Redesigning a nanobody against a tetratricopeptide repeat protein

The target is a tetratricopeptide repeat protein from Aphanizomenonaceae, a family of cyanobacteria; the chain used here may be one domain of a longer protein. Its stacked helices are rich in tyrosine and asparagine, with charged residues scattered among them. That poses a chemical problem: a binder must cover flat rings and also satisfy polar amide groups, which purely greasy or purely charged surfaces do poorly. The binder is a nanobody of 122 residues. Every structure and outcome below was computed, not measured, so each statement about binding is a prediction.

Target sequence: QAIKLNPNYAQAYINRGDVYYNQHKWDLALADYTQAIKLNPNYAQAYINRGSVYYNQHKWDLALAHYTEAIKLNPNYADAYYGRGNVYYNQQKWDLALAHYTEAIKLNSNHANAYNNRGRIYSQLGDINKARENFQRAAQLFRIQGDTAAYQETIKLLNSL

Starting binder sequence: QVQLQESGGGLVQAGGSLRLSCAASGTIPSDNSMGWYRQAPGKERELVAGISSGGDAGYADSVKGRFTISRDNAKNTVYLQMNSLKPEDTAVYYCAVRLLYRGYPFDGYYYWGQGTQVTVSS

Modelled complex:
């Protein structure tokens, strides 16, 4: 089996895990991401991906630990900060979520989802001007990126302000 | 598993036009968008234009009004019509298929083409 014999095959496990992830086959995705980590313990993406399975299973502490390990391995990995922000958002820890979404945006200014979720927090906190600014930026990015469903959802959020 | 083949790049004088195309093969999930990115020497790859499977198009401010993106879903092919080209449009242009994983903490999951050079002489 070609996947087992080469450290560069960690990416192949990530790719197959992503297919299972998209199919919501969490146990199969976990197995592949776990093998990717075993083959390369310094592979920050694998920790993000396995953390995301735990996030979708509502296993917040495991998700947080994985995103934290990804940040330790690569402090410039915007998606790991976004992931941690999502955990804090679900825990209603608004200040921590804001800080993490802001860092994700600093590292990737095209991170439409981070803008959108930061806008949700500002709306929750009653800062309508900042909510509008963040939703407008997210909508612009979603439109350019061709994500019509996310664009339409963000426009609904804008209109509800 | 998704393979992308770009074509249509080349050398053109300022003010001229080029049409890029990119055919995607393999199994493509229905929730996708296709797009074009570019990377000039010494610069980061930047988003140029994207288009949903439903045909909704978006453009970076730098190309709005000059570039038109379109797609043919039956052929899984995306096109970029580039008019009124400027020397600053010189870059390697990359086709991308962006997969939409809503539970994922990523800004989308991408398959990339090999790139095609566009050079605009003054």
């Amino acid at each position: 089996q070609a996947i087992k014999l080469n450290p560069n095959y960690a990416q192949a496990y990530i790719n197959r895990g992503d297919v299972y992830y998209n199919q919501h086959k969490w146990d199969l995705a976990l197995a592949d991401y776990t093998q990717a980590i075993k083959l390369n313990p310094n592979y920050a993406q694998a920790y993000i991906n396995r953390g995301s399975v735990y996030y979708n299973q509502h296993k917040w502490d495991l998700a947080l630990a994985h995103y934290t390990e990804a940040i330790k391995l690569n402090p410039n990995y915007a998606d790991a900060y976004y992931g941690r922000g999502n955990v804090y958002y679900n825990q209603q820890k608004w200040d921590l979520a804001l800080a993490h979404y802001t860092e994700a945006i600093k590292l990737n200014s095209n991170h439409a989802n981070a803008y959108n979720n930061r806008g949700r927090i500002y709306s929750q906190l009653g800062d309508i001007n900042k909510a509008r600014e963040n939703f407008q930026r997210a909508a612009q990015l979603f439109r350019i990126q061709g994500d019509t469903a996310a664009y339409q959802e963000t426009i609904k959020l804008l209109n509800s302000l | 598993q998704v393979q992308l083949q770009e074509s249509g790049g080349g050398l053109v004088q300022a003010g001229g036009s080029l049409r890029l195309s990119c055919a995607a093969s393999g199994t493509i999930p229905s929730d996708n968008s296709m797009g074009w990115y570019r990377q000039a020497p010494g610069k980061e790859r930047e988003l140029v234009a994207g288009i949903s499977s439903g045909g909704d198009a978006g453009y970076a401010d730098s190309v709005k009004g000059r570039f038109t993106i379109s797609r043919d879903n039956a052929k899984n092919t995306v096109y970029l019509q580039m008019n009124s080209l400027k020397p600053e449009d010189t870059a390697v242009y990359y086709c991308a298929v962006r997969l939409l994983y809503r539970g994922y903490p990523f800004d989308g999951y991408y398959y990339w083409g090999q790139g095609t050079q566009v050079t605009v002489s003054s």

Residues are numbered sequentially along each chain. The starting binder, the first running best, had no reliably modelled placement on the target, so its contacts could not be read.

1. The first candidate carried three changes in CDR3, the longest binding loop: R98V, L100R and Y101H. It was a poorer predicted binder, and the running best stood. The changes removed one positive charge, added another two positions along, and replaced a phenol ring with a smaller imidazole. Neither model was placed reliably, so contacts cannot explain the loss; the reshuffled charge may have contributed.

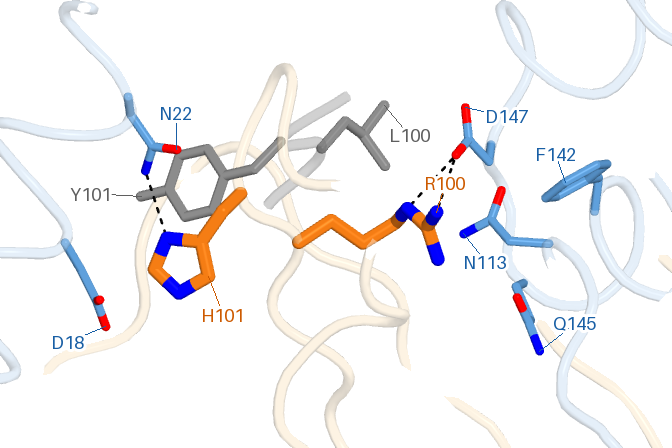
Close-up of L100R and Y101H, old side chains gray, new ones orange and target residues blue, including D18, N22, N113 and Q145. Each close-up shows one of several predicted models, with close polar atoms joined by dashes; the text counts only contacts that most of the models share.

2. The next candidate combined S33G in CDR1, G50F in CDR2 and Y104E in CDR3. The calculation disfavored it, and none of the changes was kept. S33 lost its hydroxyl, G50 gained a large ring, and Y104 exchanged an aromatic ring for a negative charge. A carboxylate is a poor substitute for a ring against a tyrosine-rich surface, which is one possible reason, but the placement was too uncertain to test it.

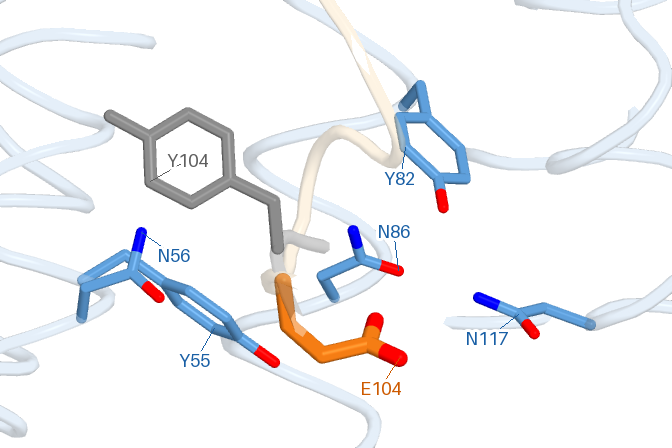
Close-up of Y104E, with the old binder laid onto the new pose and target residues Y55, N56, Y82, N86 and N117 drawn.

3. Two CDR2 changes followed, G50R and S52R. Together they were predicted to diminish binding, so the running best was unchanged. Both put a long, positively charged side chain where a very small one had been. Crowding or mutual repulsion in the loop is a reasonable inference, though no dependable contacts were available on either side of the comparison.

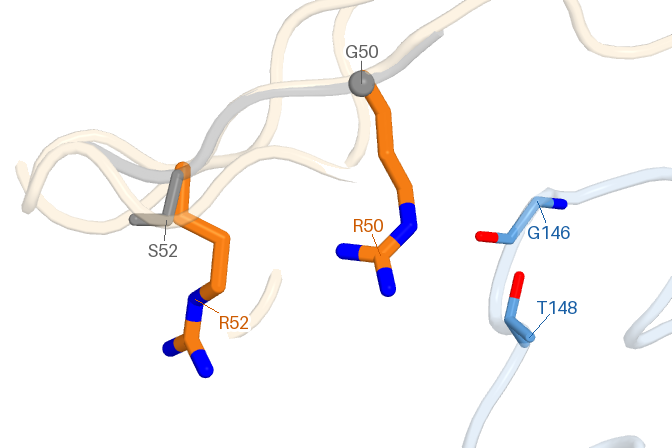
Close-up of G50R and S52R, with the old binder laid onto the new pose and target residues G146 and T148 drawn.

4. This candidate changed two CDR3 positions, P105R and Y109L. A predicted loss resulted, and neither change went forward. P105R replaced a compact, rigid residue with a long charged one, while Y109L gave up a ring and its hydroxyl. The added charge may have been unwelcome among tyrosines, but the two effects cannot be separated, and the modelled positions were not firm enough to help.

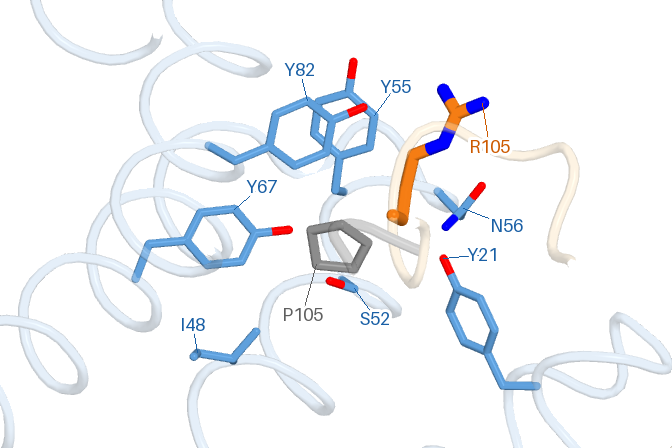
Close-up of P105R, with target residues including Y21, I48, S52, Y55 and Y82 drawn.

5. G50S was tested alone, adding only a hydroxymethyl group in CDR2. It was expected to reduce affinity, and G50 was retained. Because nothing else changed, the loss belongs to this substitution. It suggests that position 50 tolerates added size poorly, although the uncertain placement does not show what the serine would have met.

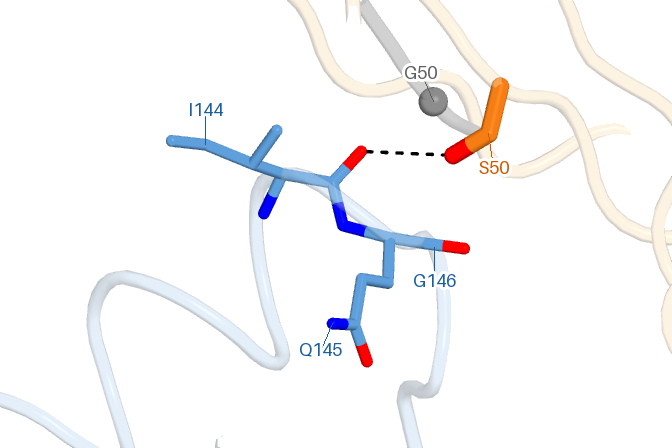
Close-up of G50S, with target residues I144, Q145 and G146 drawn.

6. P29L in CDR1 was paired with G50A in CDR2. The pair made a poorer predicted binder, leaving the running best in place. Leucine is more flexible than proline, and alanine adds a single methyl group to glycine. That small increase at position 50 may have mattered, but P29L could equally have carried the loss, and no trustworthy contacts settle it.

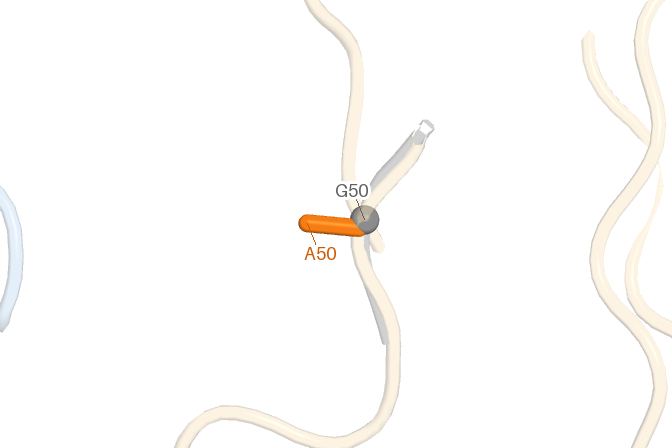
Close-up of G50A, with the old binder laid onto the new pose and no target residue close enough to be drawn.

7. Three changes came together here: I51F in CDR2, with G103T and Y104F in CDR3. The calculation disfavored the candidate, and all three were dropped. I51F added bulk, G103T added a branched polar side chain, and Y104F kept the ring but removed the hydroxyl. Losing that polar group could matter beside asparagines and tyrosines, yet the combined test and the unsettled placement leave this unproven.

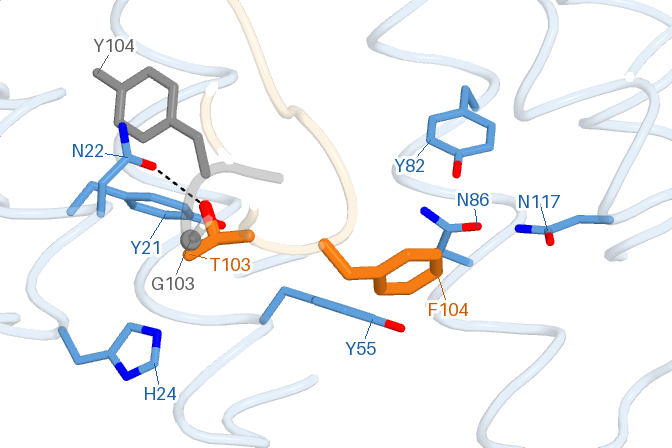
Close-up of Y104F and G103T, with the old binder laid onto the new pose and target residues including Y21, N22, Y55, Y82 and N86 drawn.

8. The changes were G50N in CDR2 and R102E and F106S in CDR3. Predicted binding fell, and the running best carried on as before. G50N enlarged a bare glycine, R102E reversed a charge, and F106S removed a whole ring. The lost aromatic surface is a plausible cause, but not an isolated one, and again no confident contacts were modelled.

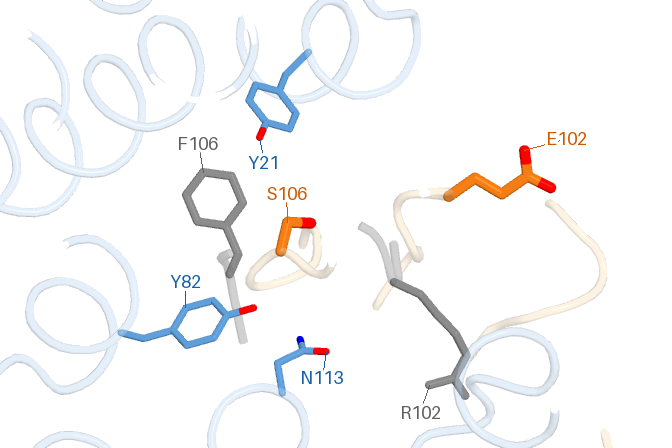
Close-up of F106S and R102E, with the old binder laid onto the new pose and target residues Y21, Y82 and N113 drawn.

9. I51T, a single CDR2 change, replaced a greasy branched side chain with a smaller one bearing a hydroxyl. It was a poorer predicted binder, so I51 stayed. This loss can be assigned to the one change. Isoleucine's greater hydrophobic bulk may help the loop hold its shape, but the contact picture was too vague to confirm that.

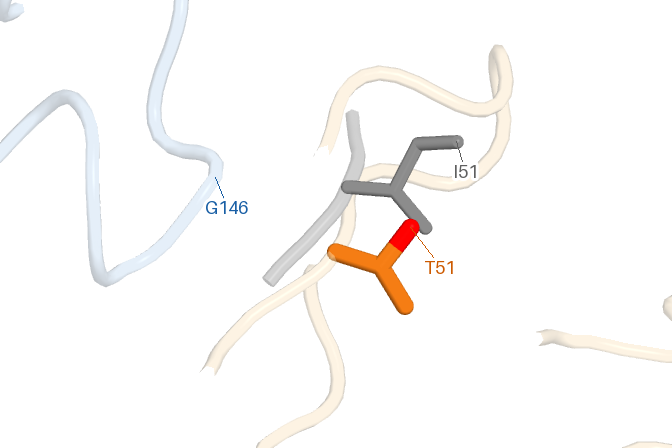
Close-up of I51T, with target residue G146 drawn.

10. R98T, at the start of CDR3, was also tried by itself. It was predicted to diminish binding, and R98 was kept. Threonine is uncharged and much shorter than arginine, so lost reach is one likely reason. With no reliable placement before or after, the partner that arginine might have been reaching remained unknown.

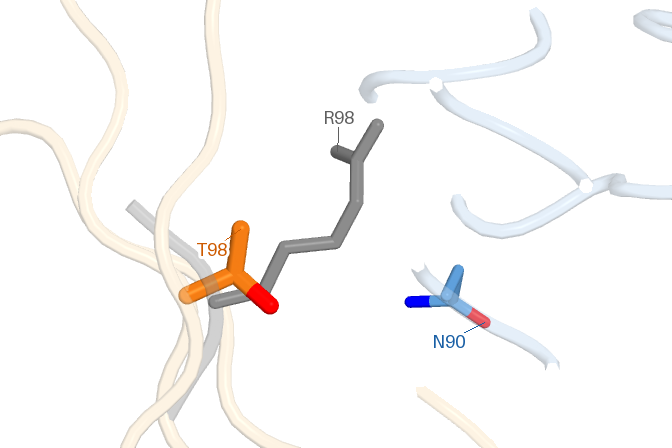
Close-up of R98T, with the old binder laid onto the new pose and target residue N90 drawn.

11. G58A added one methyl group near the end of CDR2. This single change gave a predicted loss, and the glycine was retained. Alanine allows the backbone less freedom than glycine and takes up slightly more room; either could disturb the loop. The models offered no dependable contact with which to choose between them.

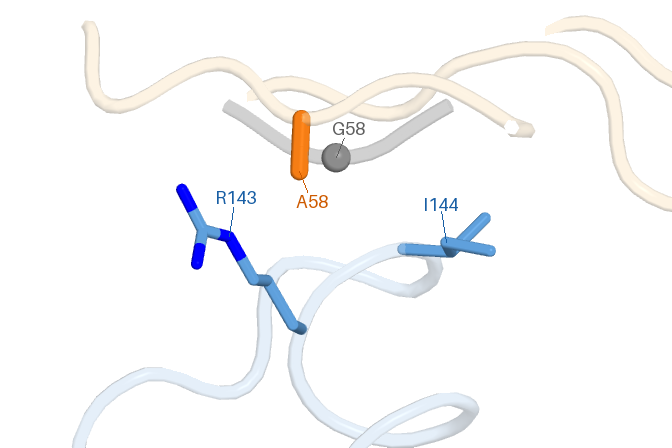
Close-up of G58A, with target residues R143 and I144 drawn.

12. This candidate joined Y59W in CDR2 to R98E and G103M in CDR3. It was expected to reduce affinity, and the running best remained the same. Y59W enlarged a ring, R98E replaced a long positive side chain with a shorter negative one, and G103M added a flexible, greasy chain. The shorter reach at 98 may have hurt, but three changes at once and an unsure placement prevent a firm assignment.

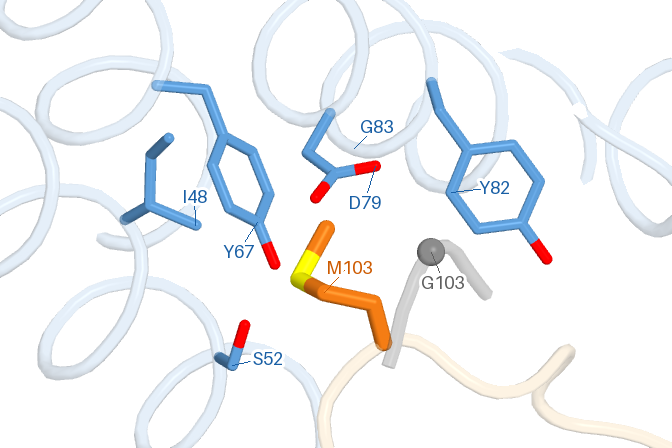
Close-up of G103M, with the old binder laid onto the new pose and target residues including I48, S52, Y67, D79 and Y82 drawn.

13. Y109P, alone, replaced a large aromatic residue late in CDR3 with a compact, rigid one. The calculation favored it by a large margin, and it became part of the running best. P109 itself made only slight contact with target D18, so direct contact hardly explains the size of the gain. Proline restricts the backbone, and a better-held loop is a reasonable inference.

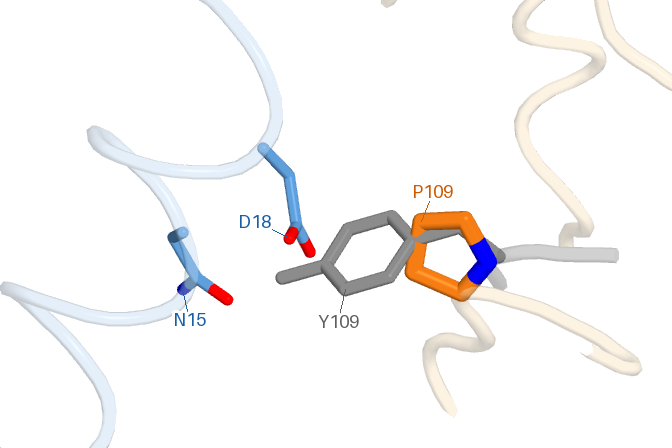
Close-up of Y109P, with target residues N15 and D18 drawn.

14. On that new background, D56Y in CDR2 was combined with R98W in CDR3. The pair was a far poorer predicted binder, and neither change was adopted. Before, binder D56 hydrogen-bonded to target T148 and binder R98 to target Q145; afterward, neither new side chain had a reliable position. Tyrosine's bulk at 56 may have been hard to fit, but the candidate does not separate the two changes.

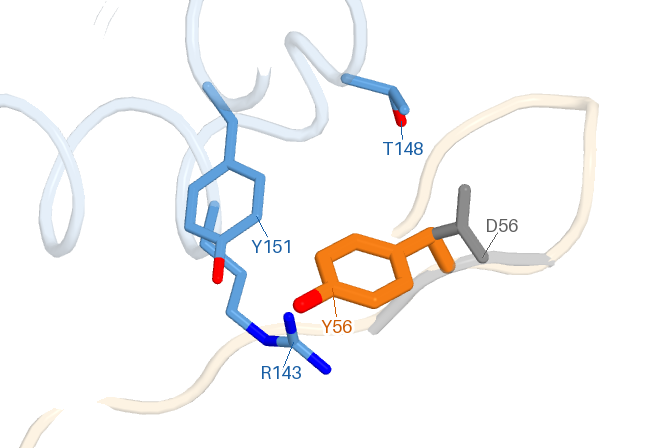
Close-up of D56Y, with the variant laid onto the earlier design's pose and target residues R143, T148 and Y151 drawn.

15. The next changes were Y59L in CDR2 with R98W and G103Q in CDR3. Together they brought a plain predicted gain, and all three joined the running best. L59 touched target I144 as lightly as Y59 had. W98 exchanged arginine's hydrogen bond to target Q145 for packing against it. Q103 filled a nearly empty spot, packing against target D18 and Y21 and hydrogen-bonding to Y33. The binder also shifted: E44 gained a hydrogen bond to target S109, while Y101 lost its packing on D18. Glutamine's length and polarity may suit this tyrosine-lined spot, but the gain belongs to the set.

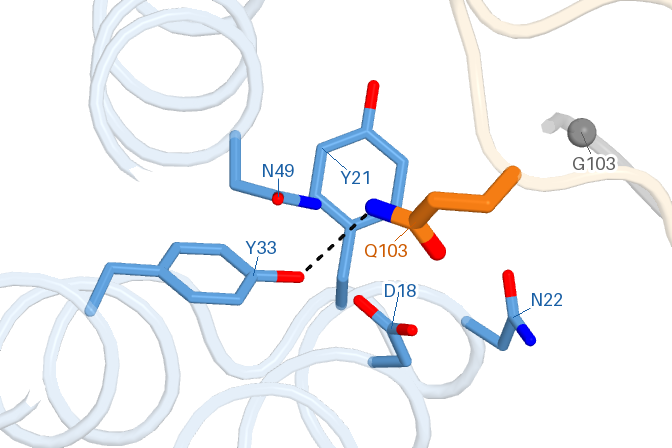
Close-up of G103Q, with the old binder laid onto the new pose and target residues D18, Y21, N22, Y33 and N49 drawn.

16. P105I and Y110F, both in CDR3, came next. They were predicted to diminish binding severely, so P105 and Y110 stayed. P105 had packed against target I48, Y82 and G83; I105 moved to Y21 and S52. Y110 had hydrogen-bonded to target N15, which F110, lacking a hydroxyl, could only brush against. Binder Q103 also lost its hydrogen bond to Y33, and Y104 its packing on Y55 and Y82. That wider disruption probably matters, whichever change began it.

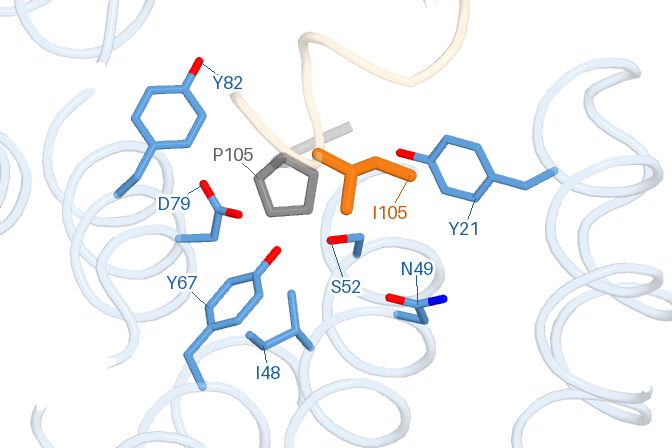
Close-up of P105I, with target residues including Y21, I48, S52, Y67 and Y82 drawn.

17. L99N placed a polar amide in CDR3 where leucine had been. Predicted binding was essentially unchanged, and the running best kept L99. Neither side chain held a steady contact with the target, which fits the flat result. The neighboring W98 did gain a hydrogen bond to the backbone of target Q145, but with no clear benefit.

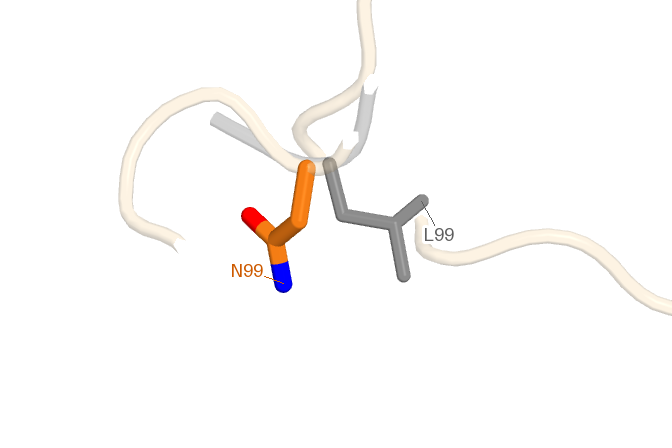
Close-up of L99N, with no target residue close enough to be drawn.

18. The last candidate paired D56T in CDR2 with Y110M in CDR3. It was a better predicted binder, and both changes were carried into the running best. T56 gave up the hydrogen bond to target T148 for light contact there and at G146, and M110 lost the one to N15. In exchange, binder L47 packed against target L141, the backbone of L59 hydrogen-bonded to R143, and W98 did so to the backbone of Q145. These new contacts may outweigh the losses, but the two changes were not tested separately.

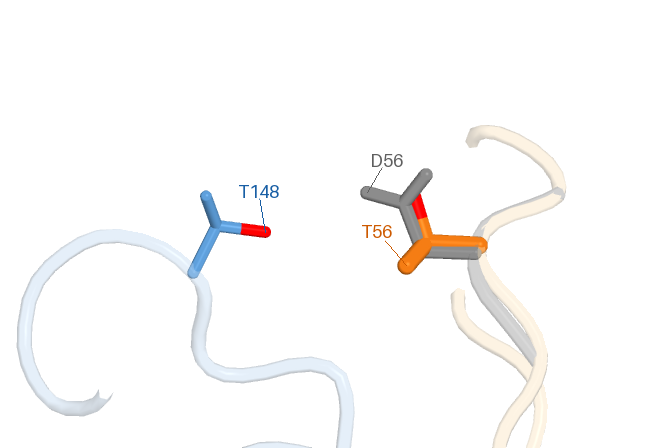
Close-up of D56T, with target residue T148 drawn.

The overall best was therefore this last candidate, carrying Y59L, R98W, G103Q, Y109P, D56T and Y110M. It was predicted to be far better than the starting binder, and its modelled interface was confident.

Final binder sequence: QVQLQESGGGLVQAGGSLRLSCAASGTIPSDNSMGWYRQAPGKERELVAGISSGGTAGLADSVKGRFTISRDNAKNTVYLQMNSLKPEDTAVYYCAVWLLYRQYPFDGPMYWGQGTQVTVSS

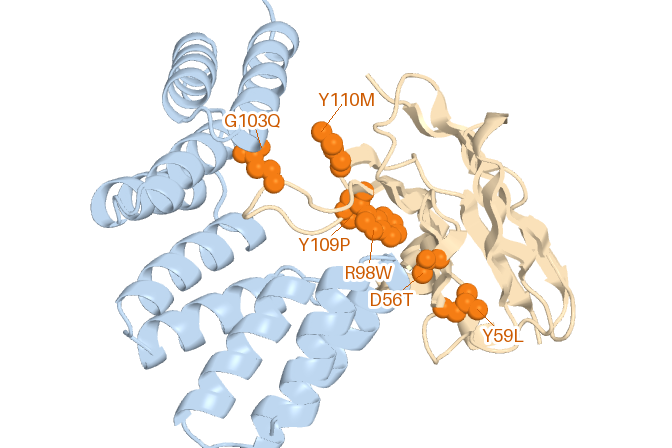
The whole final complex, target pale blue and binder pale orange, with the side chains that differ from the start shown as orange spheres.

What this target wants, according to the predictions, is a CDR3 that mixes rings with well-placed polar groups. In the final model, binder Y104 packs against target S52, Y55, Y82 and N86 and hydrogen-bonds to Y67 and N86. This position seems to call for a ring with a hydroxyl: glutamate and phenylalanine both appeared in poorer candidates, though always with other changes. F106 offers aromatic surface to target Q45, I48, N49, Y77 and D79, and its replacement by serine also came in a losing combination. P105 packs on I48 and Y82; arginine and isoleucine there were each part of a loss. Q103 supplies length and polarity for D18, Y21 and Y33. D107 hydrogen-bonds to N113 and to the backbone of A112, a role for a short acidic side chain, though no alternative was tried.

At position 98, a long side chain that can reach Q145 looks favorable. Tryptophan was part of one gain but also of one large loss, so its value depends on its company; threonine alone was poorer. Around the edge, S33 hydrogen-bonds to the backbone of Q145, L47 packs on L141 and I144, and E44 hydrogen-bonds to S109.

The predictions also favor proline at 109, the clearest single gain. They advise against enlarging G50: serine alone was worse, and every other replacement sat in a losing candidate. I51T and G58A were poorer by themselves and are best avoided. At position 56, the small threonine was part of a gain and the bulky tyrosine part of a large loss, which leans toward a compact side chain without proving it.